# Side-chain changes in a minibinder against a DUF924 protein

## The starting design

The starting design is a 63-residue minibinder modelled against a DUF924 domain-containing protein from Betaproteobacteria. No experiments inform this account: the structures and all effects on binding are computational predictions.

Target sequence: MQHYTDAILEFWFGGADDSFLSVPRSAWFKKDDVFDGVIRERFLETWRQARAGELPPDADDARRGLAWLILTDQFPRNLFRGSAEAFATDGLALAWARRMVELGLDRQLPHIARTFVYLPFEHSESLADQDEAVRLFETMAEDAAMARFIDYAHRHRDVIVRFGRFPHRNAALGRVDTPDERTYLAEPGAGF

Starting binder sequence: MLTPAEQFKMVLNGEKVSEANYKAFLLEYWKVRKEGPNSPKAKFFSELWNRLKKQHDADFYWI

Predicted starting complex, target first:
Amino acid sequence: MQHYTDAILEFWFGGADDSFLSVPRSAWFKKDDVFDGVIRERFLETWRQARAGELPPDADDARRGLAWLILTDQFPRNLFRGSAEAFATDGLALAWARRMVELGLDRQLPHIARTFVYLPFEHSESLADQDEAVRLFETMAEDAAMARFIDYAHRHRDVIVRFGRFPHRNAALGRVDTPDERTYLAEPGAGF
Amino acid sequence: MLTPAEQFKMVLNGEKVSEANYKAFLLEYWKVRKEGPNSPKAKFFSELWNRLKKQHDADFYWI
């Protein structure tokens, strides 16, 4: 029987070895109802288990730890677009991402896959976590393949510096826009 | 690889800068920002960055 983390890595990267973990995939960078539907069919119940604390992350394996971050940080964004539920496990993901970094498990992964260890920091509305996200992404600055990922870490931090939160989440979270945020949200390309 | 000035010239001529040149620019840009975010060089790079983003952001989506 295949371990559930192997199924996640096979789905997200096309495989679990470094040759797959090194390749960016276009499906990550666009809204795609078919792609989201596959996540719903295969991984929604697994995500509910993780949210309930019934599926703890594995500290002994960087790839299994990575898969758990994809489950808790990425999949809710595909599953629950436009809903507060998209962010429901961000705290769990961030706690584990900090642990992976402390244990050096992130450093065992190719740069492309490593981004998914650092994205939970980038998704935090804490300036301290945003500072850490930029620091972590910049450890990969000598790799030209990472240029756009590092750029997006800076873009996220810029928004938190300006507003203290992500205004594009306000509707989903039931938060009232400030006037400055309303102006920002009206600009083309707001929200990345 | 094109310099930022050469890339700016291409953008003003209505030409799309290649992905490789854009990536090279991005790596230089945040070094420049870190060293002096309000410097004249950082301001020049910021203007180019805003133009290059418009050429390249259509295929890159994050939440």

The binder lays helices 2 and 3 against a target helix bearing Ala147, Arg148, Asp151, Arg155 and Asp158. Binder Glu19 forms a salt bridge with target Arg148, and binder Arg33 forms one with target Asp158. Between them, binder Leu26, Leu27 and Trp30 cover the helix surface. From helix 3, binder Trp49 and His56 hydrogen-bond to target Asp151 and Arg148, respectively. The binder ends in an aromatic tail that reaches a largely hydrophobic target patch including Phe29, Leu119, Phe149 and Tyr152.

All mutations are in the binder. Each design is compared with the working design, the highest ranked so far, which is replaced only when outranked. Mutations come in pairs, so individual contributions can only be inferred.

## Helix 2 and the tail

Lys23Arg + Phe60Tyr ranks higher than the start and becomes the working design. In helix 2, Arg23 keeps the lysine's contact with target Ala147, but its positive charge lies near target Arg148. In the tail, Tyr60 retains target Phe29 while giving up the phenylalanine's contacts with Arg148, Phe149 and Tyr152. Binder His56 gains a hydrogen bond to target Arg148, which may help, but the contacts at the mutated positions do not explain the improvement.

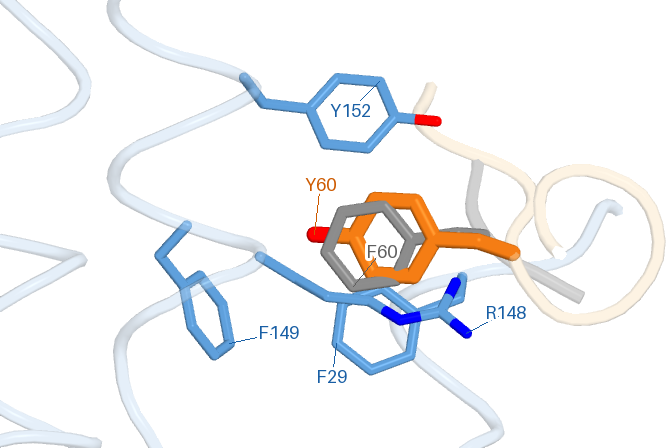
Phe60Tyr beside target Phe29, Arg148, Phe149 and Tyr152, with the old side chain gray, the new one orange and target residues blue. Each close-up shows one of several predicted models, with close polar atoms joined by dashes; some don't hold up in repeat predictions, and the text doesn't count them.

Arg33Asn + Asp59Trp is disfavored by the calculation. Both original residues form salt bridges, Arg33 with target Asp158 and Asp59, in the tail, with target Arg148. The short, neutral Asn33 finds no lasting partner, and Trp59 only brushes target Phe29. Trading charge pairs for a poorly engaged ring probably accounts for the decline.

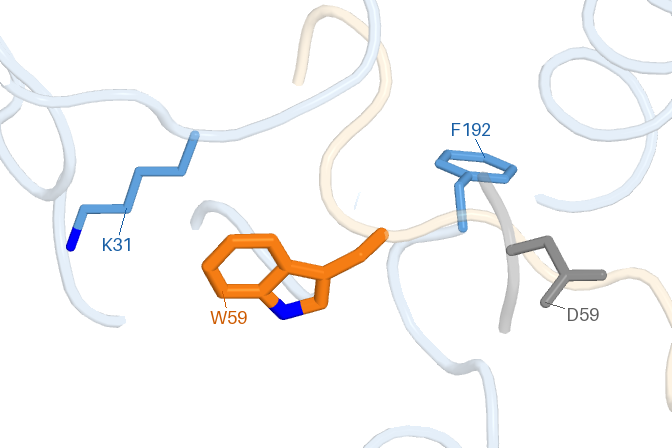
Asp59Trp near target Lys31 and Phe192, with the old binder superimposed on the new pose.

With Leu27Ile + Arg33Gln, the design ranks lower. Leu27 rests against target Ala144 and Ala147, whereas the β-branched isoleucine reaches only Ala147. Glutamine is longer than asparagine but equally uncharged, and the bridge to target Asp158 again disappears. New tail contacts elsewhere apparently do not compensate.

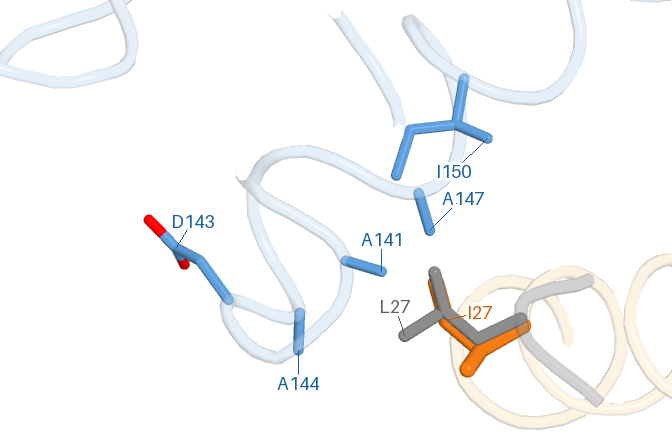
Leu27Ile among target Ala141, Asp143, Ala144, Ala147 and Ile150.

His56Val + Trp62His ranks far lower. At the end of helix 3, valine still touches target Arg148 but makes none of the histidine's hydrogen bonds to it. In the tail, the smaller His62 keeps target Phe29 and loses Phe149. Either loss could contribute, and binder Leu26 and Leu27 also shed contacts.

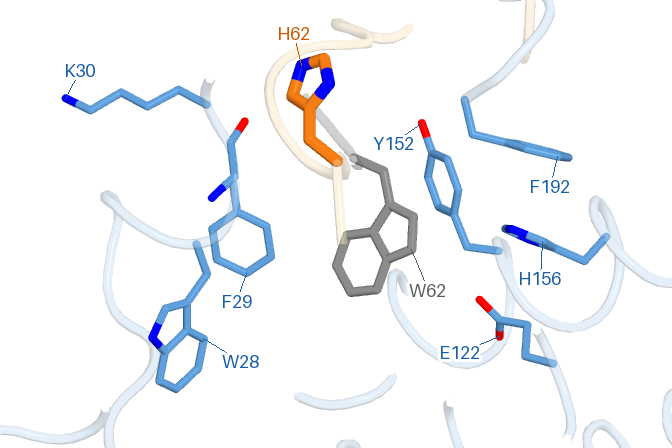
Trp62His with target Trp28, Phe29, Glu122, Tyr152 and Phe192.

The calculation strongly disfavors Leu27Ala + Arg33Lys. Lysine preserves the salt bridge with target Asp158, while Ala27 is too short to maintain contact with target Ala144 and Ala147. This points to lost hydrophobic coverage at position 27, although lysine may also be an imperfect substitute for arginine.

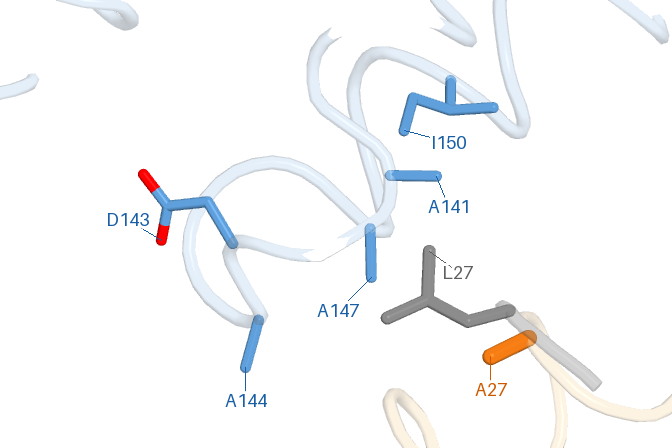
Leu27Ala opposite target Ala141, Ala144, Ala147 and Ile150.

Arg23Phe + Tyr60Phe also ranks far lower. The mutated positions previously touch target Ala147 and Phe29, respectively, but the new complex cannot be placed reliably enough to read its contacts. Since the starting design accommodates Phe60, suspicion falls on the rigid ring that replaces a flexible, charged side chain at position 23.

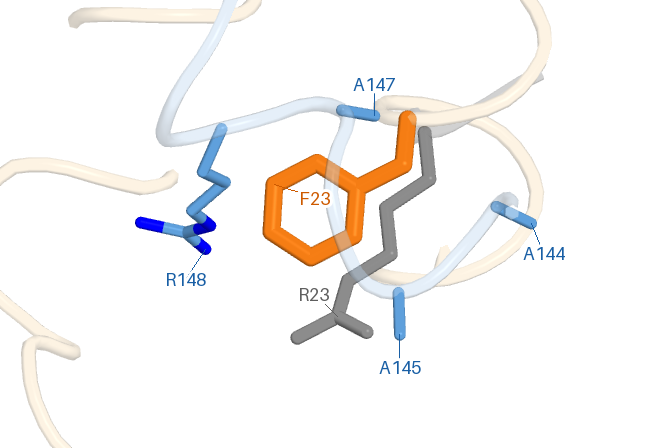
Arg23Phe by target Ala144, Ala145, Ala147 and Arg148, with the variant superimposed on the earlier pose.

Tyr61Gln + Trp62Pro is favored by the calculation and is carried forward. Tyr61 lies against target Phe29, Lys30 and Lys31 and shares a backbone hydrogen bond with Phe29, while Gln61 only skims these residues. Pro62 gives up the tryptophan's contacts with target Phe29 and Phe149 and just grazes His168.

These local losses do not explain the gain. Elsewhere, binder Asp57 forms a salt bridge with target Arg148, and binder Arg23 no longer crowds that positive charge. Proline restricts the backbone and may help position the tail, whose terminal Ile63 now sits among target Trp28, Phe29, Phe116 and Leu119.

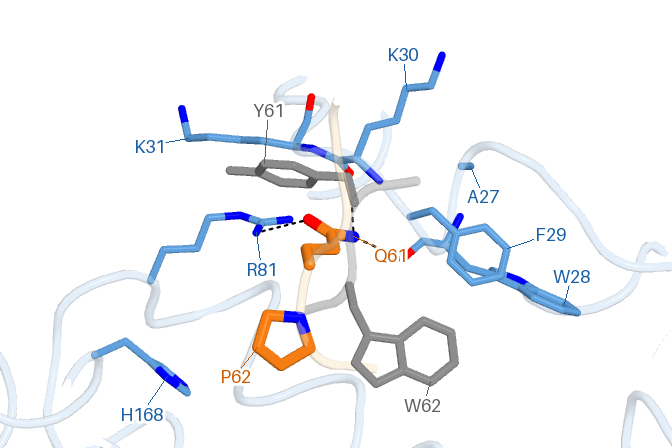
Tyr61Gln + Trp62Pro near target Trp28, Phe29, Lys30, Lys31 and His168, with the old binder superimposed on the new pose.

## Around target Arg148 and Asp151

Against this new working design, Glu19Lys + Leu27Phe ranks much lower. Reversing the charge at position 19 removes the salt bridge with target Arg148, and the lysine finds no other partner. The bulky Phe27 leaves target Ala147 for Glu142, Asp143 and Ala144. The binder shifts, breaking its Trp30 hydrogen bond to target Asp151 and its Arg33 bridge to target Asp158, so the cost seems to spread along helix 2.

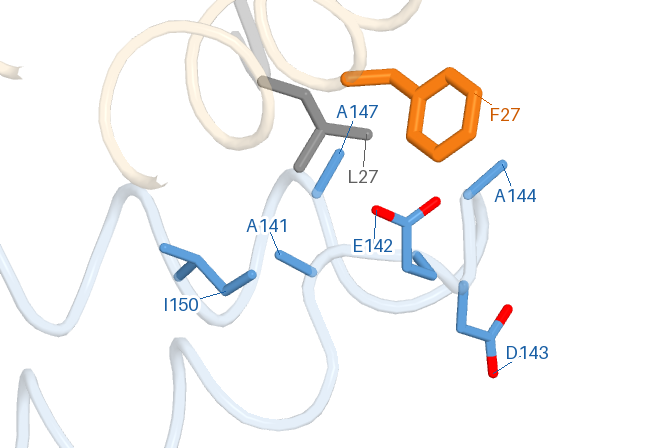
Leu27Phe alongside target Glu142, Asp143, Ala144 and Ala147.

Glu19Val + Gln61Met is heavily disfavored. Its predicted arrangement is too uncertain for new contacts to be assigned. Valine cannot reproduce the glutamate's charge pairing with target Arg148, a likelier cause than replacing Gln61, which meets target Phe29, Lys30 and Lys31 only lightly.

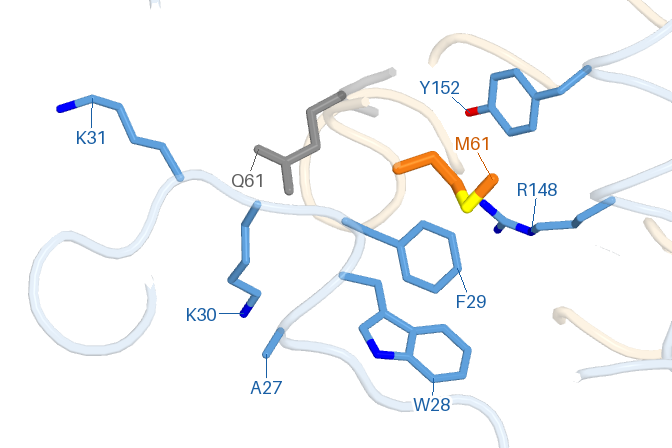
Gln61Met near target Phe29, Lys30 and Lys31, with the variant superimposed on the earlier pose.

Trp49Asn + His56Ala, both in helix 3, ranks far below the working design. Asn49 still hydrogen-bonds to target Asp151 but lacks the broad ring that tryptophan lays against target Arg155. Ala56 loses the histidine's hydrogen bonds to target Arg148 and scarcely reaches it. Retaining the bond to Asp151 is therefore insufficient in this pair, and side-chain surface probably matters too.

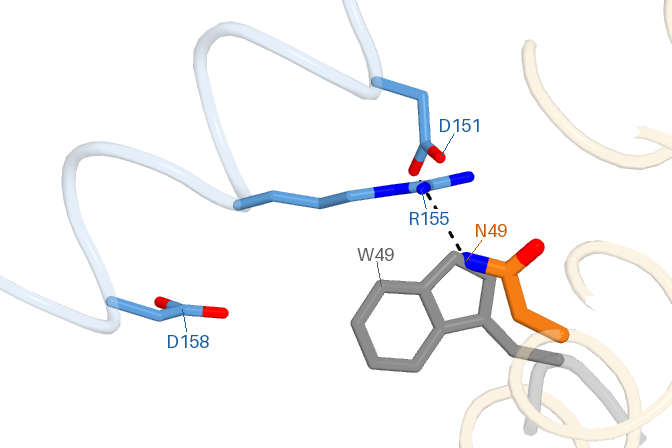
Trp49Asn facing target Asp151, Arg155 and Asp158.

Glu19Asp + Tyr22Phe is strongly disfavored by the calculation. Both changes are chemically conservative, yet no dependable binding arrangement emerges. Aspartate keeps the negative charge but has less reach toward target Arg148. Tyr22, in helix 2, rests against target Arg148 and hydrogen-bonds to Arg155, and phenylalanine lacks its hydroxyl. Exact polar geometry may be important at one or both positions.

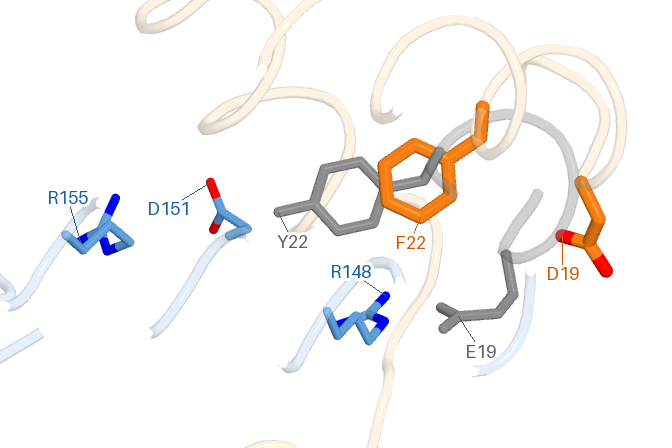
Glu19Asp + Tyr22Phe with target Arg148, Asp151 and Arg155.

## The tail and the hydrophobic patch

Leu27Met + Ile63Phe ranks far lower. Met27 moves off target Ala147 toward Glu142 and Ala144, much as phenylalanine does. Phe63 keeps the isoleucine's hydrophobic neighbors and adds target Phe149, but the backbone hydrogen bonds to target Gln74 and His123 are lost. The larger ring may seat the terminus less well, though the change at position 27 could also be responsible.

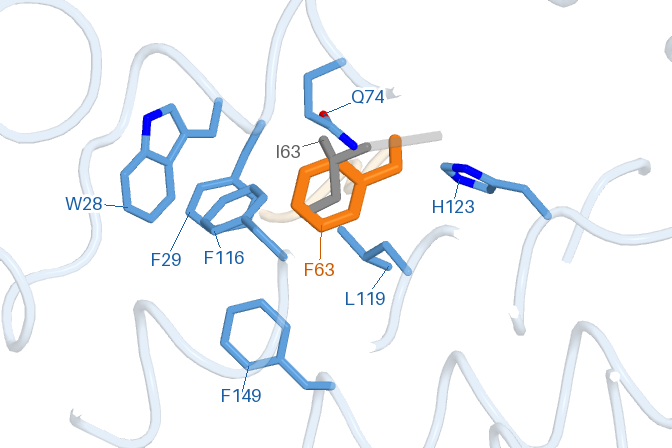
Ile63Phe among target Trp28, Phe29, Gln74, Phe116, Leu119, His123 and Phe149.

For Arg33Asn + Tyr60Ile, the result is a much lower rank. The model does not settle on a trustworthy pose, so any explanation rests on the former contacts. Asparagine removes the charge that pairs with target Asp158, and isoleucine removes the aromatic ring that now lies against target Tyr152.

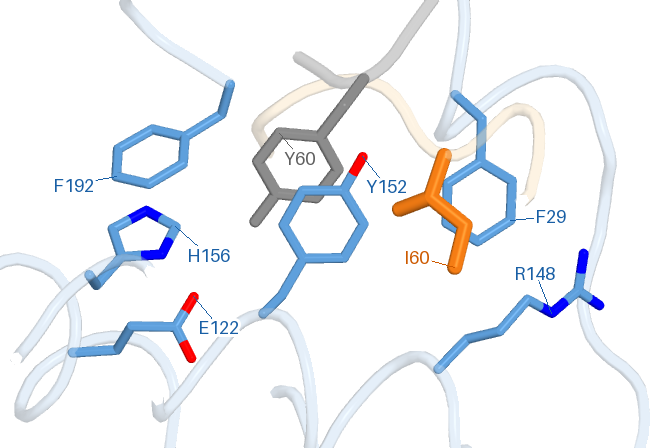
Tyr60Ile near target Phe29, Arg148, Tyr152 and Phe192.

The calculation sharply disfavors Glu19Tyr + Tyr60Gln. Tyr19 makes only glancing contact with target Arg148 in place of a salt bridge. Gln60 exchanges the ring's contact with target Tyr152 for slight contacts with Phe29, Arg148 and Tyr152, and binder Asp57 loses its hydrogen bond to that tyrosine. Neither replacement appears to suit its surroundings.

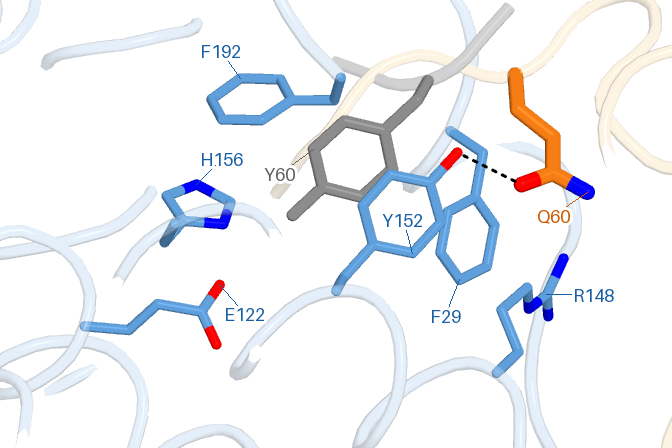
Tyr60Gln beside target Phe29, Arg148, Tyr152 and Phe192.

Tyr60Phe + Ile63Leu ranks higher and becomes the working design. Where Tyr60 touches target Tyr152, the restored Phe60 also engages Phe29 and Arg148 and forms a backbone hydrogen bond with Tyr152. Leu63 keeps the isoleucine's contacts with target Trp28, Phe29, Phe116 and Leu119 and extends to Phe149. Unlike Phe63, it does so while preserving the backbone hydrogen bonds to target Gln74 and His123. A closer fit across the patch plausibly explains the gain.

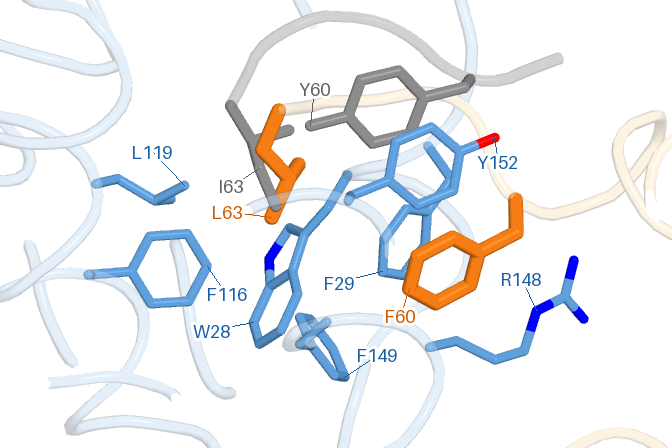
Tyr60Phe + Ile63Leu against target Trp28, Phe29, Phe116, Leu119, Arg148, Phe149 and Tyr152.

## The helices facing target Asp151 and Arg155

Glu19Asn + Trp30Phe ranks far lower. Neutral Asn19 hardly contacts target Arg148, and the salt bridge is gone. Phe30 still covers target Asp151 and His154 and adds Ile150, but it lacks the indole NH with which tryptophan can hydrogen-bond to Asp151. The added nonpolar contact seems a poor exchange for these polar interactions.

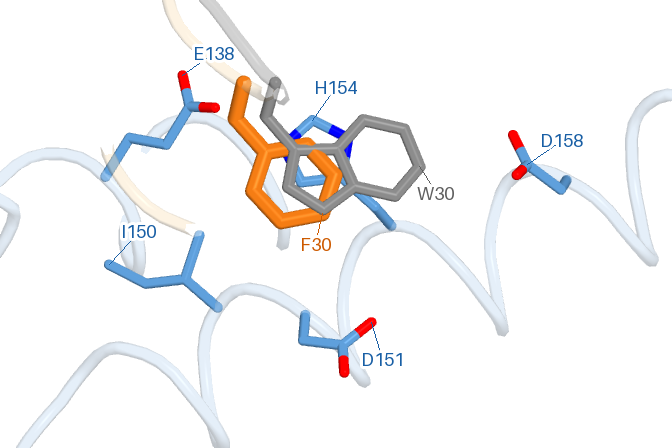
Trp30Phe with target Glu138, Ile150, Asp151, His154 and Asp158.

Lys53Glu + His56Tyr is strongly disfavored. Lys53 lies against target Arg155 despite their like charges, so glutamate might be expected to help, but the prediction yields no reliable complex. Tyrosine may be too large where His56 makes a backbone hydrogen bond with target Arg148. The pair leaves the effect of Glu53 alone unresolved.

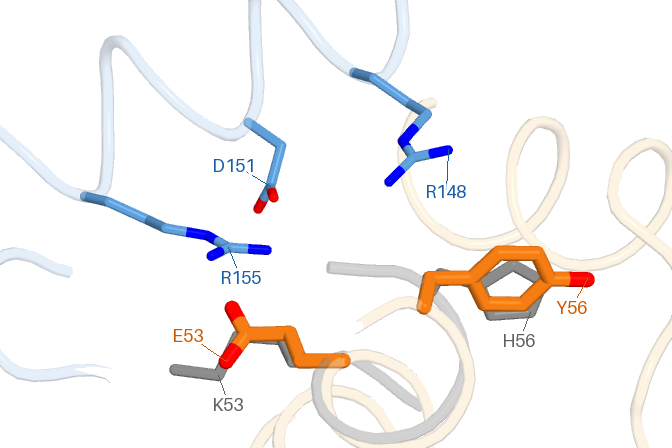
Lys53Glu + His56Tyr by target Arg148, Asp151 and Arg155, with the variant superimposed on the earlier pose.

## The resulting interface

The best design carries Lys23Arg + Tyr61Gln + Trp62Pro + Ile63Leu, with position 60 back at phenylalanine. It ranks far higher than the start, and its interface is predicted with confidence. In this model, Gln61 rests against target Phe29, and Pro62 against target Tyr152 and Phe192.

Final binder sequence: MLTPAEQFKMVLNGEKVSEANYRAFLLEYWKVRKEGPNSPKAKFFSELWNRLKKQHDADFQPL

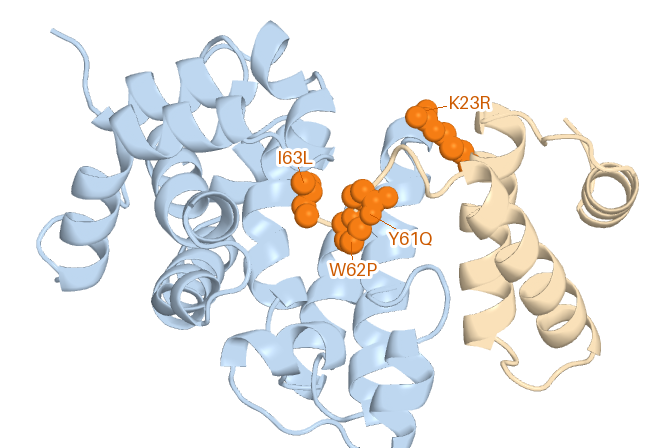
The whole final complex, with the target pale blue, the binder pale orange and side chains that differ from the start shown as orange spheres.

Along helix 2, the predictions favor a long acidic side chain at binder position 19 for target Arg148 and an arginine at 33 for target Asp158. Between these, they favor leucine at 27 over target Ala147, with smaller, β-branched and longer replacements all appearing in lower-ranked pairs. Binder Tyr22, Trp30, Trp49 and His56 combine rings with hydrogen bonding around target Arg148, Asp151 and Arg155, and designs that keep them are preferred.

In the tail, the calculation favors an aromatic ring at binder position 60 against target Tyr152, glutamine and proline at 61 and 62, and a leucine at 63 that fills the hydrophobic patch with its backbone hydrogen bonds intact. Although no mutation is tested alone, the predictions argue against removing the flanking charges, stripping hydrogen-bonding groups from the helical rings, or adding aromatic bulk at binder positions 23, 27, 59 and 63.